# Antibody VH and VL side chains at the surface of a Bacteroides fructan hydrolase

## The target and the starting design

The target was a fructan hydrolase from Bacteroides, and the chain used here may be only one domain of it. The binder was an antibody Fv, made of a VH and a VL domain. Residues are numbered sequentially along each chain as shown, not by an antibody numbering scheme.

Target: MAWLATDKIGRETISPGRPEFDGSEWYYEEETSIEGEYGNIGYSIDLPDGTIEKILGRKLTYEESPVEIK

Starting design, VH and VL: VH: QVQLVQSGAEVKKPGSSVKVSCKASGYTSNFHLSNWVRQAPGQGLEWMGWILAFLGIPYYNPKFKGRVTITADKSTSTAYMELSSLRSEDTAVYYCARNDGSGAFYYWGQGTTVTVSS VL: DIVMTQSPDSLAVSLGERATINCRSSQSLLYSKGKNRFEWYQQKPGQPPKLLIYKASTRFSGVPDRFSGSGSGTDFTLTISSLQAEDVAVYYCFHSYGAVRTFGGGTKVEIK

Computed backbone of the complex, before any changes:
């Protein structure tokens, strides 16, 4: 599962877990690792502009909660 | 734990295309970017693009847009980079590299030498 | 486009001495929570690059503690506190801010 979010400046992101809002950006940083030393140091991936609209069929604002996708 | 194994060296003529494969083995999350990076002889590293394997969404360095196609086959854990309209300056070692949700390239393939000569 | 400018292009350092490599980005690489989307890579001849430092200052697993990264925003430094023979390599800075990735031009480190 993955989560889509748009930060305040319009940057689109996808993350492997639910991101948190700090007032301007949605961020995700996973501290938990599975047995590997670097397999789960995760944070959101920045997407090209317009990617979320292609996925959801609508824009996502920074004021909306992150959207989980399959 | 994750290993990236690339296809073998290629010698190509100008104007042709090359397709390099990168097969992953070992456990990893399905949330990763498969990146392609090249290095011409005696030169620095040049990022070519990535594919977000989870969604099949590619993104390309504009320098290569129109000549590079990056694809992924999730059933075989293999990413591909195809470079078309080859020229002599495309002679380089081509690397695949992965990050598992971080921005850093934790895993690198061994490199594939592509030589373009007439 | 974010431009990554490394200096110097090459550096000769005596064994056991300090090596310092600088990298400047044309835009801030800082995200929320004080995290920089910035890495250092090491490449030895005939080998793929290897990750040394991520998030500007965090050593990757297995990297000796003589390697340290510092800086934030636009100015970053890689320091090798006591150069060893196996540290002869080319060092690249790198950013992953936004969708585009860019390497610096590289710094060749040699034994003086």
């Amino acid at each position: 599962m993955a989560w889509l979010a748009t930060d305040k400046i319009g940057r689109e992101t996808i993350s492997p877990g639910r991101p948190e809002f700090d007032g301007s950006e949605w961020y995700y940083e996973e501290e938990t690792s599975i047995e590997g030393e670097y397999g789960n140091i995760g944070y959101s991936i920045d997407l090209p502009d317009g990617t979320i609209e292609k996925i959801l069929g609508r824009k996502l604002t920074y004021e909306e909660s992150p959207v989980e996708i399959k | 734990q994750v290993q990236l194994v690339q296809s073998g060296a290629e010698v190509k003529k100008p104007g042709s295309s090359v397709k390099v494969s990168c097969k992953a083995s070992g456990y990893t999350s399905n949330f990763h970017l498969s990146n392609w990076v090249r290095q011409a002889p005696g030169q620095g590293l040049e990022w070519m693009g990535w594919i977000l394997a989870f969604l099949g969404i590619p993104y390309y360095n504009p320098k290569f847009k129109g000549r590079v196609t990056i694809t992924a086959d999730k059933s075989t854990s293999t990413a591909y980079m195809e470079l078309s309209s080859l020229r002599s300056e495309d002679t380089a070692v081509y690397y695949c590299a992965r990050n598992d949700g971080s921005g850093a390239f934790y895993y690198w393939g061994q490199g594939t030498t592509v030589t373009v000569s007439s | 486009d974010i431009v990554m400018t490394q200096s110097p292009d090459s550096l000769a350092v005596s064994l056991g001495e300090r090596a310092t490599i600088n990298c400047r980005s044309s835009q801030s690489l800082l995200y929320s929570k004080g995290k920089n989307r910035f890495e250092w890579y090491q490449q030895k001849p005939g080998q793929p690059p290897k990750l040394l430092i991520y998030k500007a200052s965090t050593r990757f697993s297995g990297v000796p503690d003589r390697f340290s990264g510092s800086g934030s925003g636009t100015d970053f430094t890689l320091t090798i506190s006591s150069l060893q023979a196996e540290d002869v390599a080319v060092y690249y800075c790198f950013h992953s801010y936004g969708a585009v990735r860019t390497f610096g031009g590289g710094t060749k480190v040699e034994i003086k």

The structures and the binding outcomes below were all computed; they are a model's reasonable estimates, and nothing was measured.

In the starting model, VH covered a largely nonpolar part of the target. Phe31, Leu33, Leu52, Phe54 and Leu55 of VH lay against target residues that included Ile14, Ile45 and Ile69, while VH Trp50 and Tyr59 rested on target Pro48. The VL side was more polar. Tyr31 and Arg37 of VL both engaged target Asp46, VL Ser32 hydrogen-bonded to target Asp22 and Glu25, and VL Lys33 reached target Tyr27.

Each mutant below was built from the best design at that point, called the template, and compared with it. A replacement was carried forward only when its mutant became the new template.

## CDR-L1 and the tip of CDR-H3

The first mutant carried leucine in place of Lys33 in CDR-L1 of VL. It was predicted to bind about as tightly as the template, which was therefore kept. Lys33 had both packed against target Tyr27 and hydrogen-bonded to it. Leu33 kept the packing and lost the hydrogen bond. Leucine's nonpolar character may have suited the aromatic ring well enough to offset the lost polar contact.

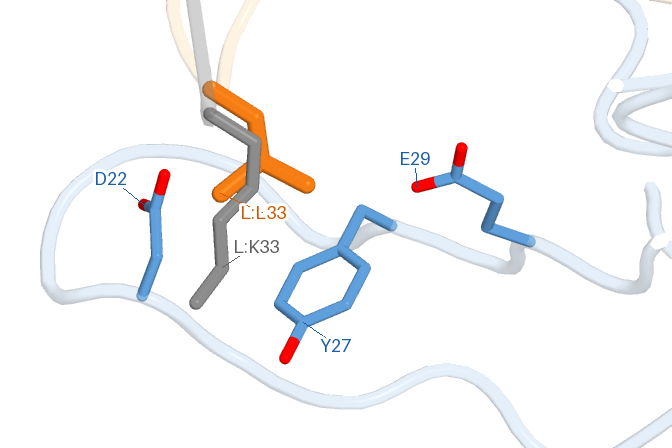
Leucine in place of Lys33 in VL, with the old side chain in gray, the new one in orange and target residues Asp22, Tyr27 and Glu29 in blue. In every panel, a dashed line is a polar contact in that particular model; some don't hold up in repeat predictions, and the text doesn't count them.

Two positions along the same loop, the next mutant had asparagine in place of VL Lys35. This one was predicted to bind more tightly and became the new template. Lys35 had made only marginal contact with target Glu29, despite its opposite charge, whereas Asn35 formed a hydrogen bond to that residue. Contacts also appeared on the VH side, where Leu55 and Ile57 met target Ile55 and Tyr106 met target Ile34. The new polar contact with Glu29 is a plausible source of the gain, though the added VH contacts may have shared in it.

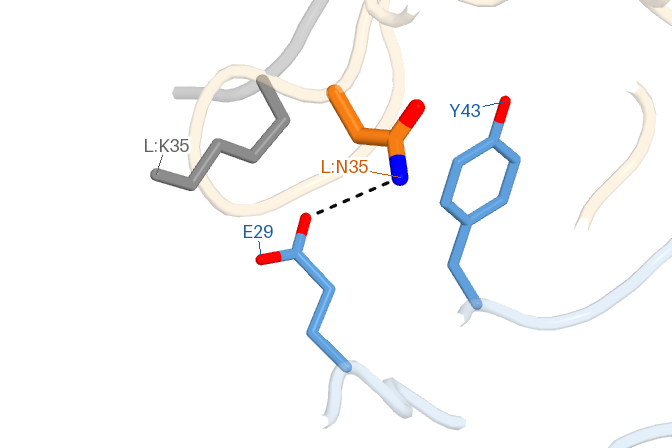
Asparagine in place of Lys35 in VL, with target residues Glu29 and Tyr43.

The third mutant placed asparagine in place of Ser102 in CDR-H3 of VH. It too was predicted to bind more tightly, and Asn102 entered the template. Ser102 had only packed against target Tyr43. Asn102 kept that contact and added a side-chain hydrogen bond to the backbone of target Ile41. The longer polar side chain probably helped by reaching a partner that serine had not. Elsewhere, VH Leu52 gained contact with target Ile14, and VL Lys55 lost its contact with Ile41.

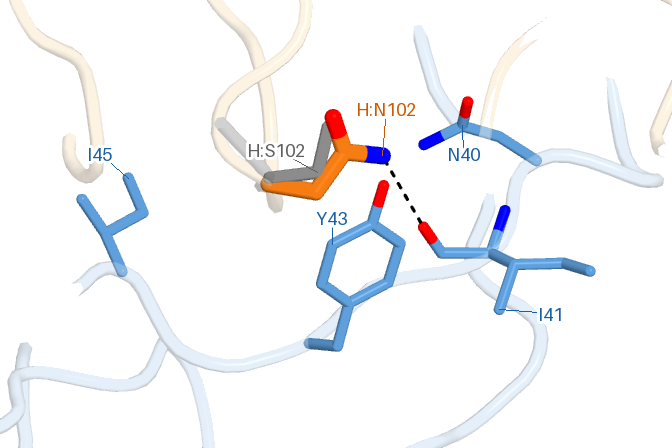
Asparagine in place of Ser102 in VH, with target residues Asn40, Ile41, Tyr43 and Ile45.

## CDR-L3, CDR-H1 and the VL framework

Next came tyrosine in place of Ala99 in CDR-L3 of VL. The mutant was predicted to bind more weakly, so alanine stayed. Ala99 had rested on target Pro48, and Tyr99 covered both Leu47 and Pro48. That local gain came with losses at a distance: the backbone hydrogen bond from VH Val2 to target Glu35, the contact of VH Tyr106 with Ile34, and that of VL Ser32 with Tyr27. A side chain this bulky may have been hard to fit without disturbing the rest of the interface.

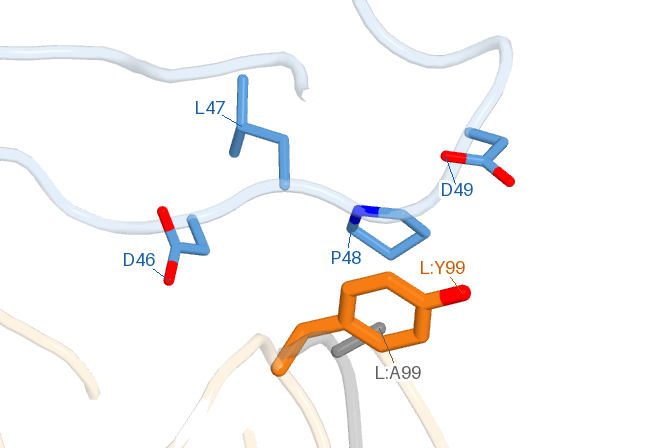
Tyrosine in place of Ala99 in VL, with target residues Asp46, Leu47, Pro48 and Asp49.

Valine in place of His32 in CDR-H1 of VH followed. No real difference in binding was predicted, and the template did not change. Neither side chain held a steady contact with the target, which fits the neutral result. The one shift seen was a new contact between VH Gln1 and target Glu35.

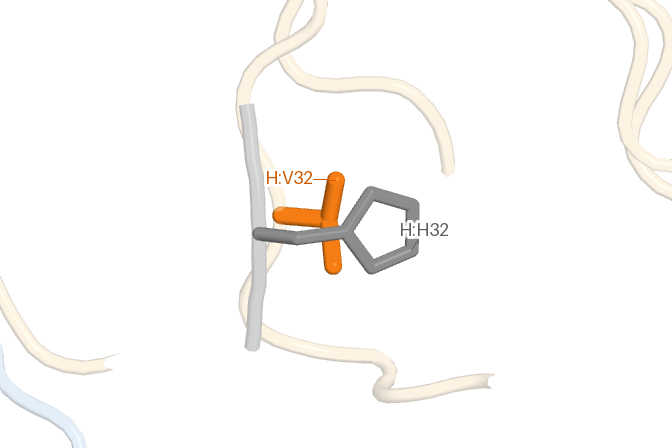
Valine in place of His32 in VH, where no target residue is close enough to be drawn.

The sixth mutant had glutamine in place of Tyr54, a VL framework residue. Weaker binding was predicted, and tyrosine was retained. Tyr54 had hydrogen-bonded to target Asn40 and to the backbone of Ile41, while packing against Ile41 and Tyr43. Gln54 made neither hydrogen bond and only grazed those last two residues. Glutamine is polar but has no aromatic ring, so the loss of broad packing along with both hydrogen bonds probably explains the decline.

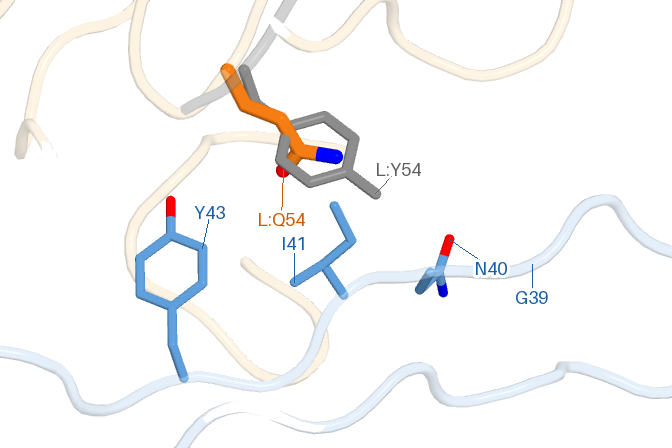
Glutamine in place of Tyr54 in VL, with target residues Gly39, Asn40, Ile41 and Tyr43.

## CDR-L1 and the CDR-H2 edge

Arginine in place of Tyr31 in CDR-L1 of VL gave a mutant that was predicted to bind more tightly, and Arg31 was carried forward. Tyr31 had hydrogen-bonded to target Arg11 and Asp46 and packed against both. Arg31 instead formed salt bridges with target Asp7, Glu25 and Asp46, still resting against Arg11 even though the two like charges sat close together. The likely reason is charge: a positive side chain among three acidic ones, with enough benefit to outweigh the nearby arginine.

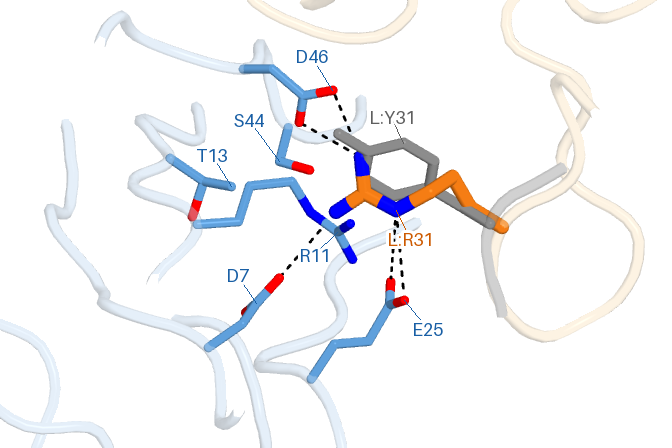
Arginine in place of Tyr31 in VL, with target residues Asp7, Arg11, Thr13, Glu25, Ser44 and Asp46.

The template's Asn35 in VL was then tested with valine in its place. This mutant was predicted to bind far more weakly, and asparagine was kept. Asn35 had hydrogen-bonded to target Glu29 and packed against Tyr43; Val35 scarcely met Glu29. Valine's side chain cannot form hydrogen bonds, which may account for part of the drop. Nearby, VL Arg37 lost its hydrogen bond to target Ser44, and VL Tyr54 exchanged its bond to the backbone of Ile41 for one to the backbone of Gly39.

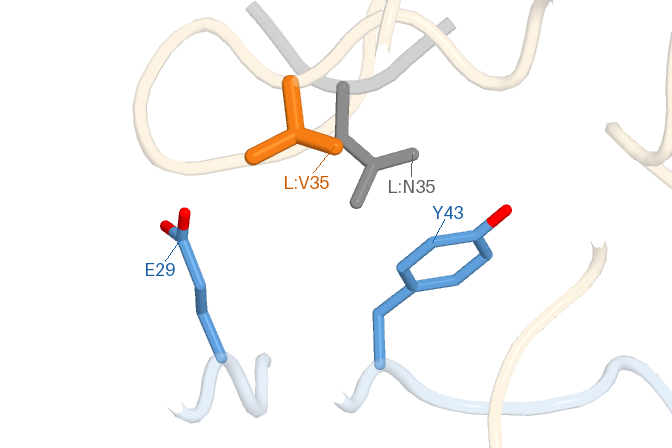
Valine in place of Asn35 in VL, with target residues Glu29 and Tyr43.

In CDR-H2 of VH, methionine took the place of Ile57. The prediction was essentially level with the template, which stood. Ile57 had packed against target Lys54 and Ile55, and Met57 covered those two and Thr51 as well. Both side chains are nonpolar and made similar contacts, so a small difference is unsurprising.

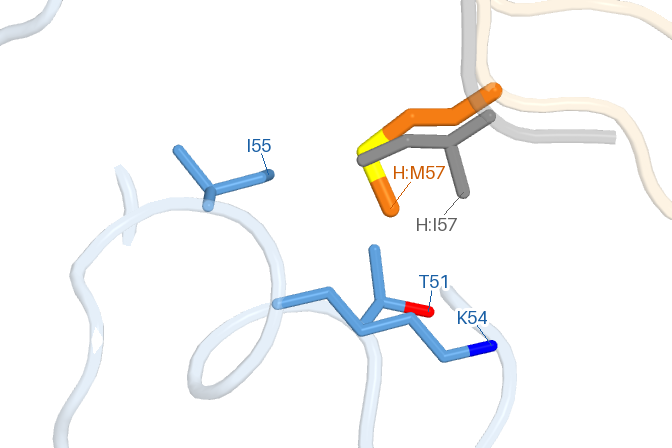
Methionine in place of Ile57 in VH, with target residues Thr51, Lys54 and Ile55.

## Combined replacements across both domains

Three replacements came together in the tenth mutant: phenylalanine in place of VH Leu55, tryptophan in place of VL Asn35, and asparagine in place of VL Arg101. It was predicted to bind far more weakly, and none was kept. Phe55 added target Ile69 to the existing contact with Ile55. Trp35 packed against Glu29 and Tyr43 without the hydrogen bond to Glu29. Asn101 lost the slight contact that Arg101 had made with Ile45 and Asp46. The hydrogen bond from VH Asn102 to the backbone of Ile41 also disappeared. The loss cannot be assigned to one replacement, although the valine mutant had already shown position 35 of VL to be sensitive.

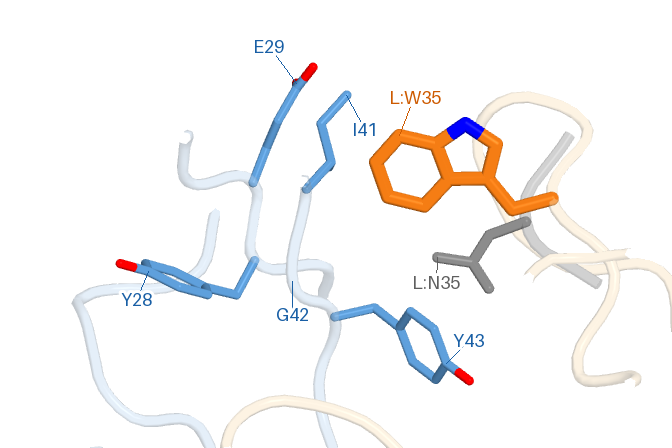
Tryptophan in place of Asn35 in VL, with target residues Tyr28, Glu29, Ile41, Gly42 and Tyr43.

Another triple mutant combined phenylalanine in place of VH Leu33, isoleucine in place of VH Arg98, and tyrosine in place of VL Arg37. Tighter binding was predicted, and all three became part of the template. Leu33 had touched target Ile45 alone, whereas Phe33 packed against Ile14, Ile45 and Leu47. Position 98 made no steady target contact before or after. Arg37 had formed a salt bridge with Asp46; Tyr37 gave that up, kept the hydrogen bond to the backbone of Ser44, and packed against Tyr27 and Tyr43. VH Thr28 also gained hydrogen bonds to Glu35, while VL Asn35 lost its bond to Glu29. Greater aromatic packing may have helped, but the three contributions were not separated.

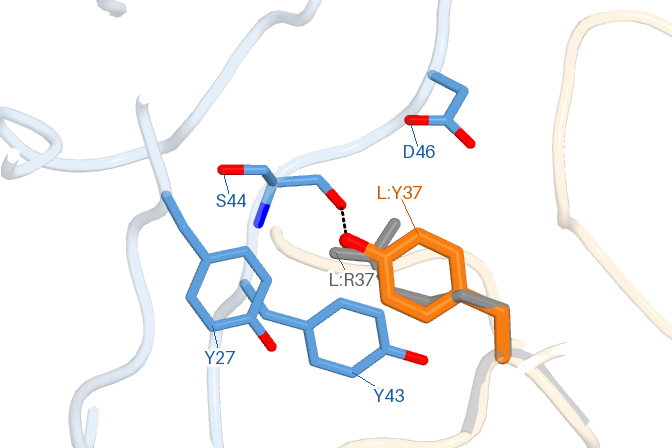
Tyrosine in place of Arg37 in VL, with target residues Tyr27, Tyr43, Ser44 and Asp46.

## CDR-H2 and CDR-L2

Isoleucine in place of VH Leu55 was then tried alone. Predicted binding was about the same, and leucine remained. Either residue packed against target Ile55. The two side chains are equal in size and equally nonpolar, which agrees with the neutral outcome.

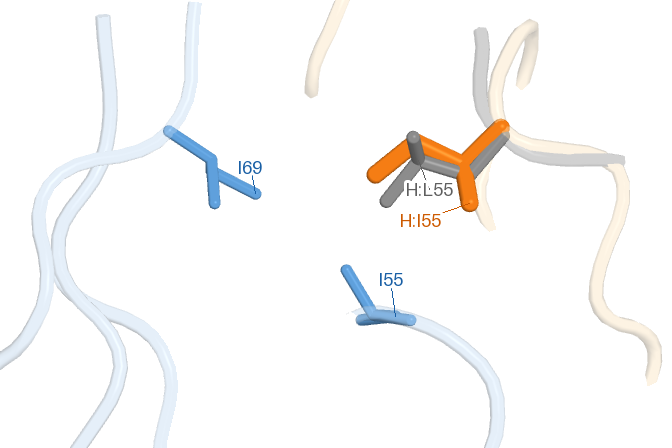
Isoleucine in place of Leu55 in VH, with target residues Ile55 and Ile69.

Tyrosine in place of Phe60 in CDR-L2 of VL was likewise predicted to leave binding about unchanged, and the template stood. Phe60 had barely met target Asn40, while Tyr60 hydrogen-bonded to Glu37. At the same time, VH Tyr106 lost its hydrogen bond to Asn40. One polar contact gained and another lost may have roughly cancelled.

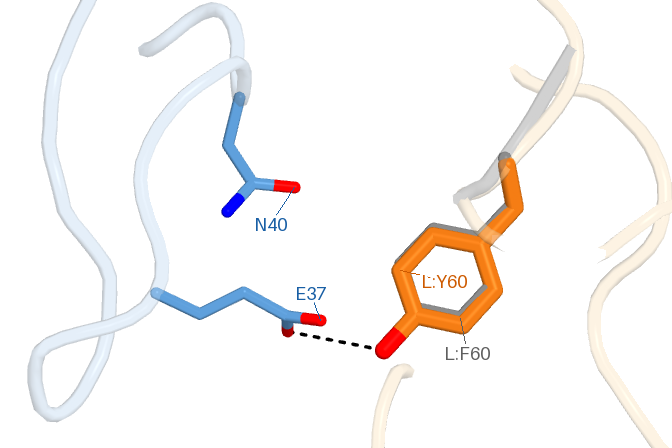
Tyrosine in place of Phe60 in VL, with target residues Glu37 and Asn40.

## CDR-H3 and the CDR-L2 lysine

Leucine in place of Asn99 in CDR-H3 of VH produced a mutant predicted to bind far more weakly, so asparagine stayed. Locally the contacts looked better, since Asn99 had only brushed target Ile45 and Leu99 packed against it. Around target Glu35, however, contacts from VH Val2 and Tyr27 and the backbone hydrogen bond from Thr28 were lost, and VH Phe31 moved onto Ile14, Ser15 and Pro16. The contact at position 99 does not explain the result; the disturbance in the neighboring VH contacts may.

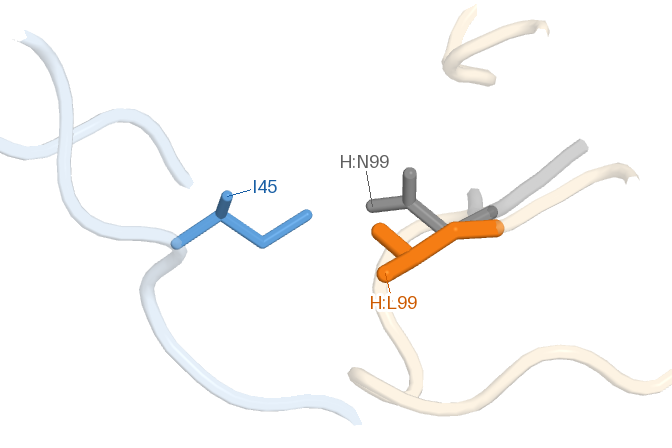
Leucine in place of Asn99 in VH, with target residue Ile45.

In CDR-L2 of VL, arginine in place of Lys55 was predicted to make little difference, and lysine was retained. Both residues formed a salt bridge with target Glu29 and packed against Ile41 and Tyr43. The shared positive charge probably made them interchangeable here.

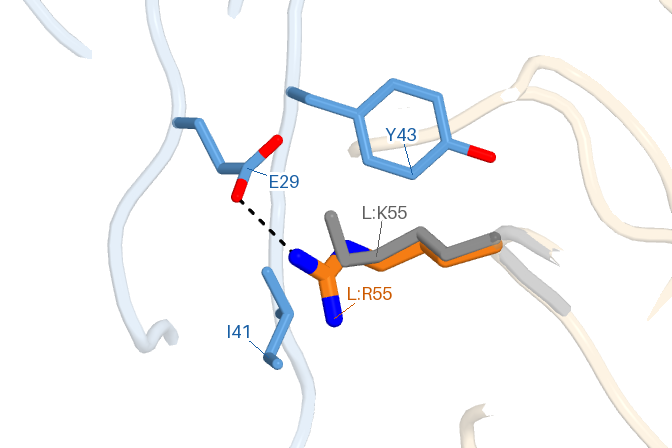
Arginine in place of Lys55 in VL, with target residues Glu29, Ile41 and Tyr43.

The following mutant joined leucine in place of VH Ile57, alanine in place of VH Gly101, and histidine in place of VL Lys55. It was predicted to bind more weakly, and the template was unchanged. Leu57 kept contact with target Ile55 but not Lys54. Ala101 preserved the backbone-to-backbone hydrogen bond with Tyr43. His55 packed only against Tyr43, losing both the salt bridge with Glu29 and the contact with Ile41. That lost charge pairing is a possible cause, but the three effects were not isolated.

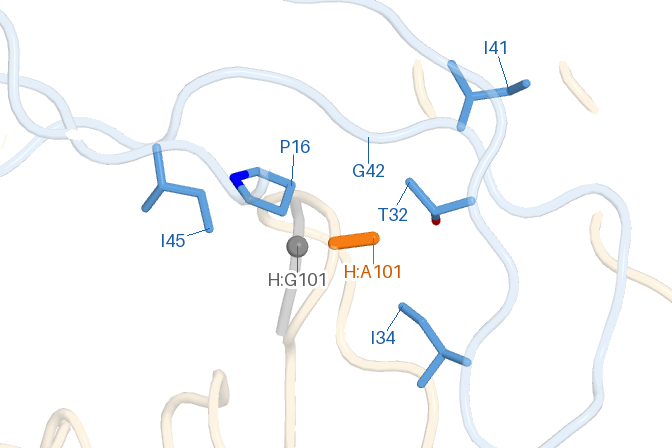
Alanine in place of Gly101 in VH, with target residues Pro16, Thr32, Ile34, Ile41, Gly42 and Ile45.

Proline in place of VH Gly101 was examined by itself. Far weaker binding was predicted, and glycine was kept. Gly101 had shared a backbone-to-backbone hydrogen bond with target Tyr43; Pro101 lost it and packed against Pro16 instead. The VH contacts with Glu35 from Val2, Tyr27 and the Thr28 backbone vanished too. Proline's rigid backbone was probably a poor match for a position that bonds through its backbone.

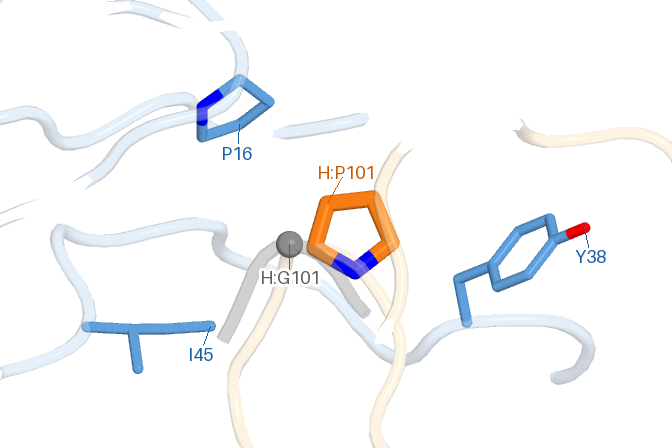
Proline in place of Gly101 in VH, with target residues Pro16, Tyr38 and Ile45.

The last mutant put serine in place of Asn102 in VH, restoring the residue of the starting design. It was predicted to bind more weakly, and asparagine stayed. Ser102 still packed against target Tyr43 but no longer hydrogen-bonded to the backbone of Ile41. A new backbone hydrogen bond from VH Gly103 to Tyr43 did not make up the difference. The result agrees with the earlier exchange in the other direction, and the shorter side chain's missing hydrogen bond is the likely reason.

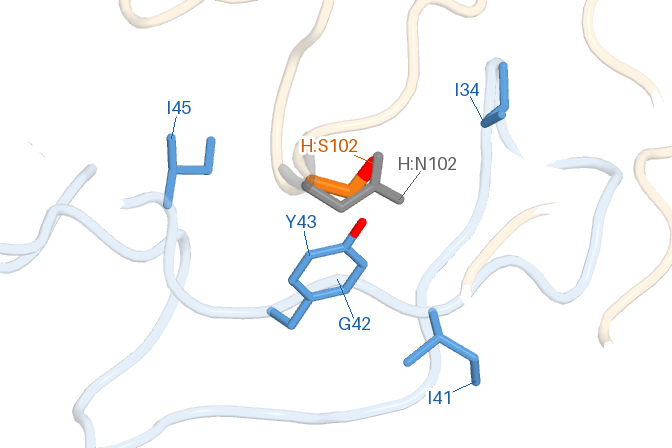
Serine in place of Asn102 in VH, with target residues Ile34, Ile41, Gly42, Tyr43 and Ile45.

## The final design

The best design was therefore the template set by the second triple mutant. It carried Phe33, Ile98 and Asn102 in VH, and Arg31, Asn35 and Tyr37 in VL. It was predicted to bind far more tightly than the starting design.

Final design, VH and VL: VH: QVQLVQSGAEVKKPGSSVKVSCKASGYTSNFHFSNWVRQAPGQGLEWMGWILAFLGIPYYNPKFKGRVTITADKSTSTAYMELSSLRSEDTAVYYCAINDGNGAFYYWGQGTTVTVSS VL: DIVMTQSPDSLAVSLGERATINCRSSQSLLRSKGNNYFEWYQQKPGQPPKLLIYKASTRFSGVPDRFSGSGSGTDFTLTISSLQAEDVAVYYCFHSYGAVRTFGGGTKVEIK

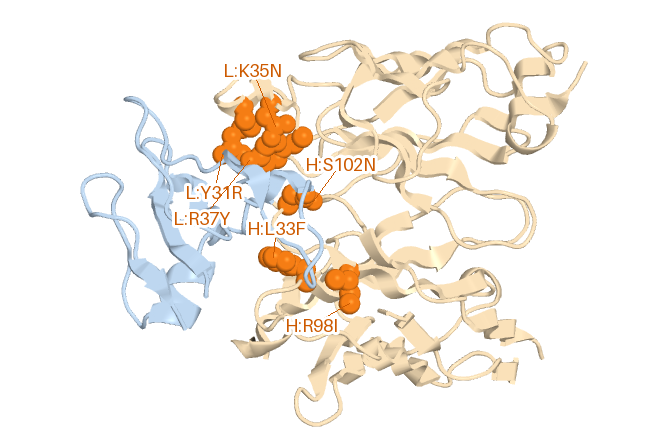
The whole final complex, with the target in pale blue, the binder in pale orange and the side chains that differ from the start as orange spheres.

## What this target wants from a binder

The predictions favor a binder that pairs a nonpolar VH surface with a polar, partly positive VL surface. On the VH side, nonpolar side chains at positions 55 and 57 suit the patch around target Ile55, and modest changes of shape there were tolerated. Phenylalanine at position 33 covers Ile14, Ile45 and Leu47, although its benefit was never separated from those of its two partners.

CDR-H3 appears less forgiving. Asparagine at VH 102 was favored over serine in both directions, consistent with its reach to the backbone of Ile41. Glycine at 101 should not give way to proline, and alanine there remains unresolved. Asparagine at 99 was strongly preferred to leucine, for reasons its own contacts do not show.

On the VL side, arginine at position 31 suits the acidic group of Glu25 and Asp46. Position 35 favors asparagine over lysine, and far more so over valine. Its partner was Glu29 at first and Tyr27 in the final model, so the need seems to be for a compact polar side chain rather than one fixed bond. Tyrosine at 54 provides both packing and hydrogen bonding near Ile41, which glutamine did not replace. A positive charge at 55, from lysine or arginine, pairs with Glu29. Tyrosine at 37 came with the favorable trio, so its own value is likely but unproven.

The predictions advise against a bulky residue at VL 99, where alanine already fits against Pro48, and against trading polar contacts for extra nonpolar surface at VL 35. They also show that a new local contact is not enough: several mutants gained one and were still predicted to bind more weakly, often as contacts with Glu35 were lost elsewhere.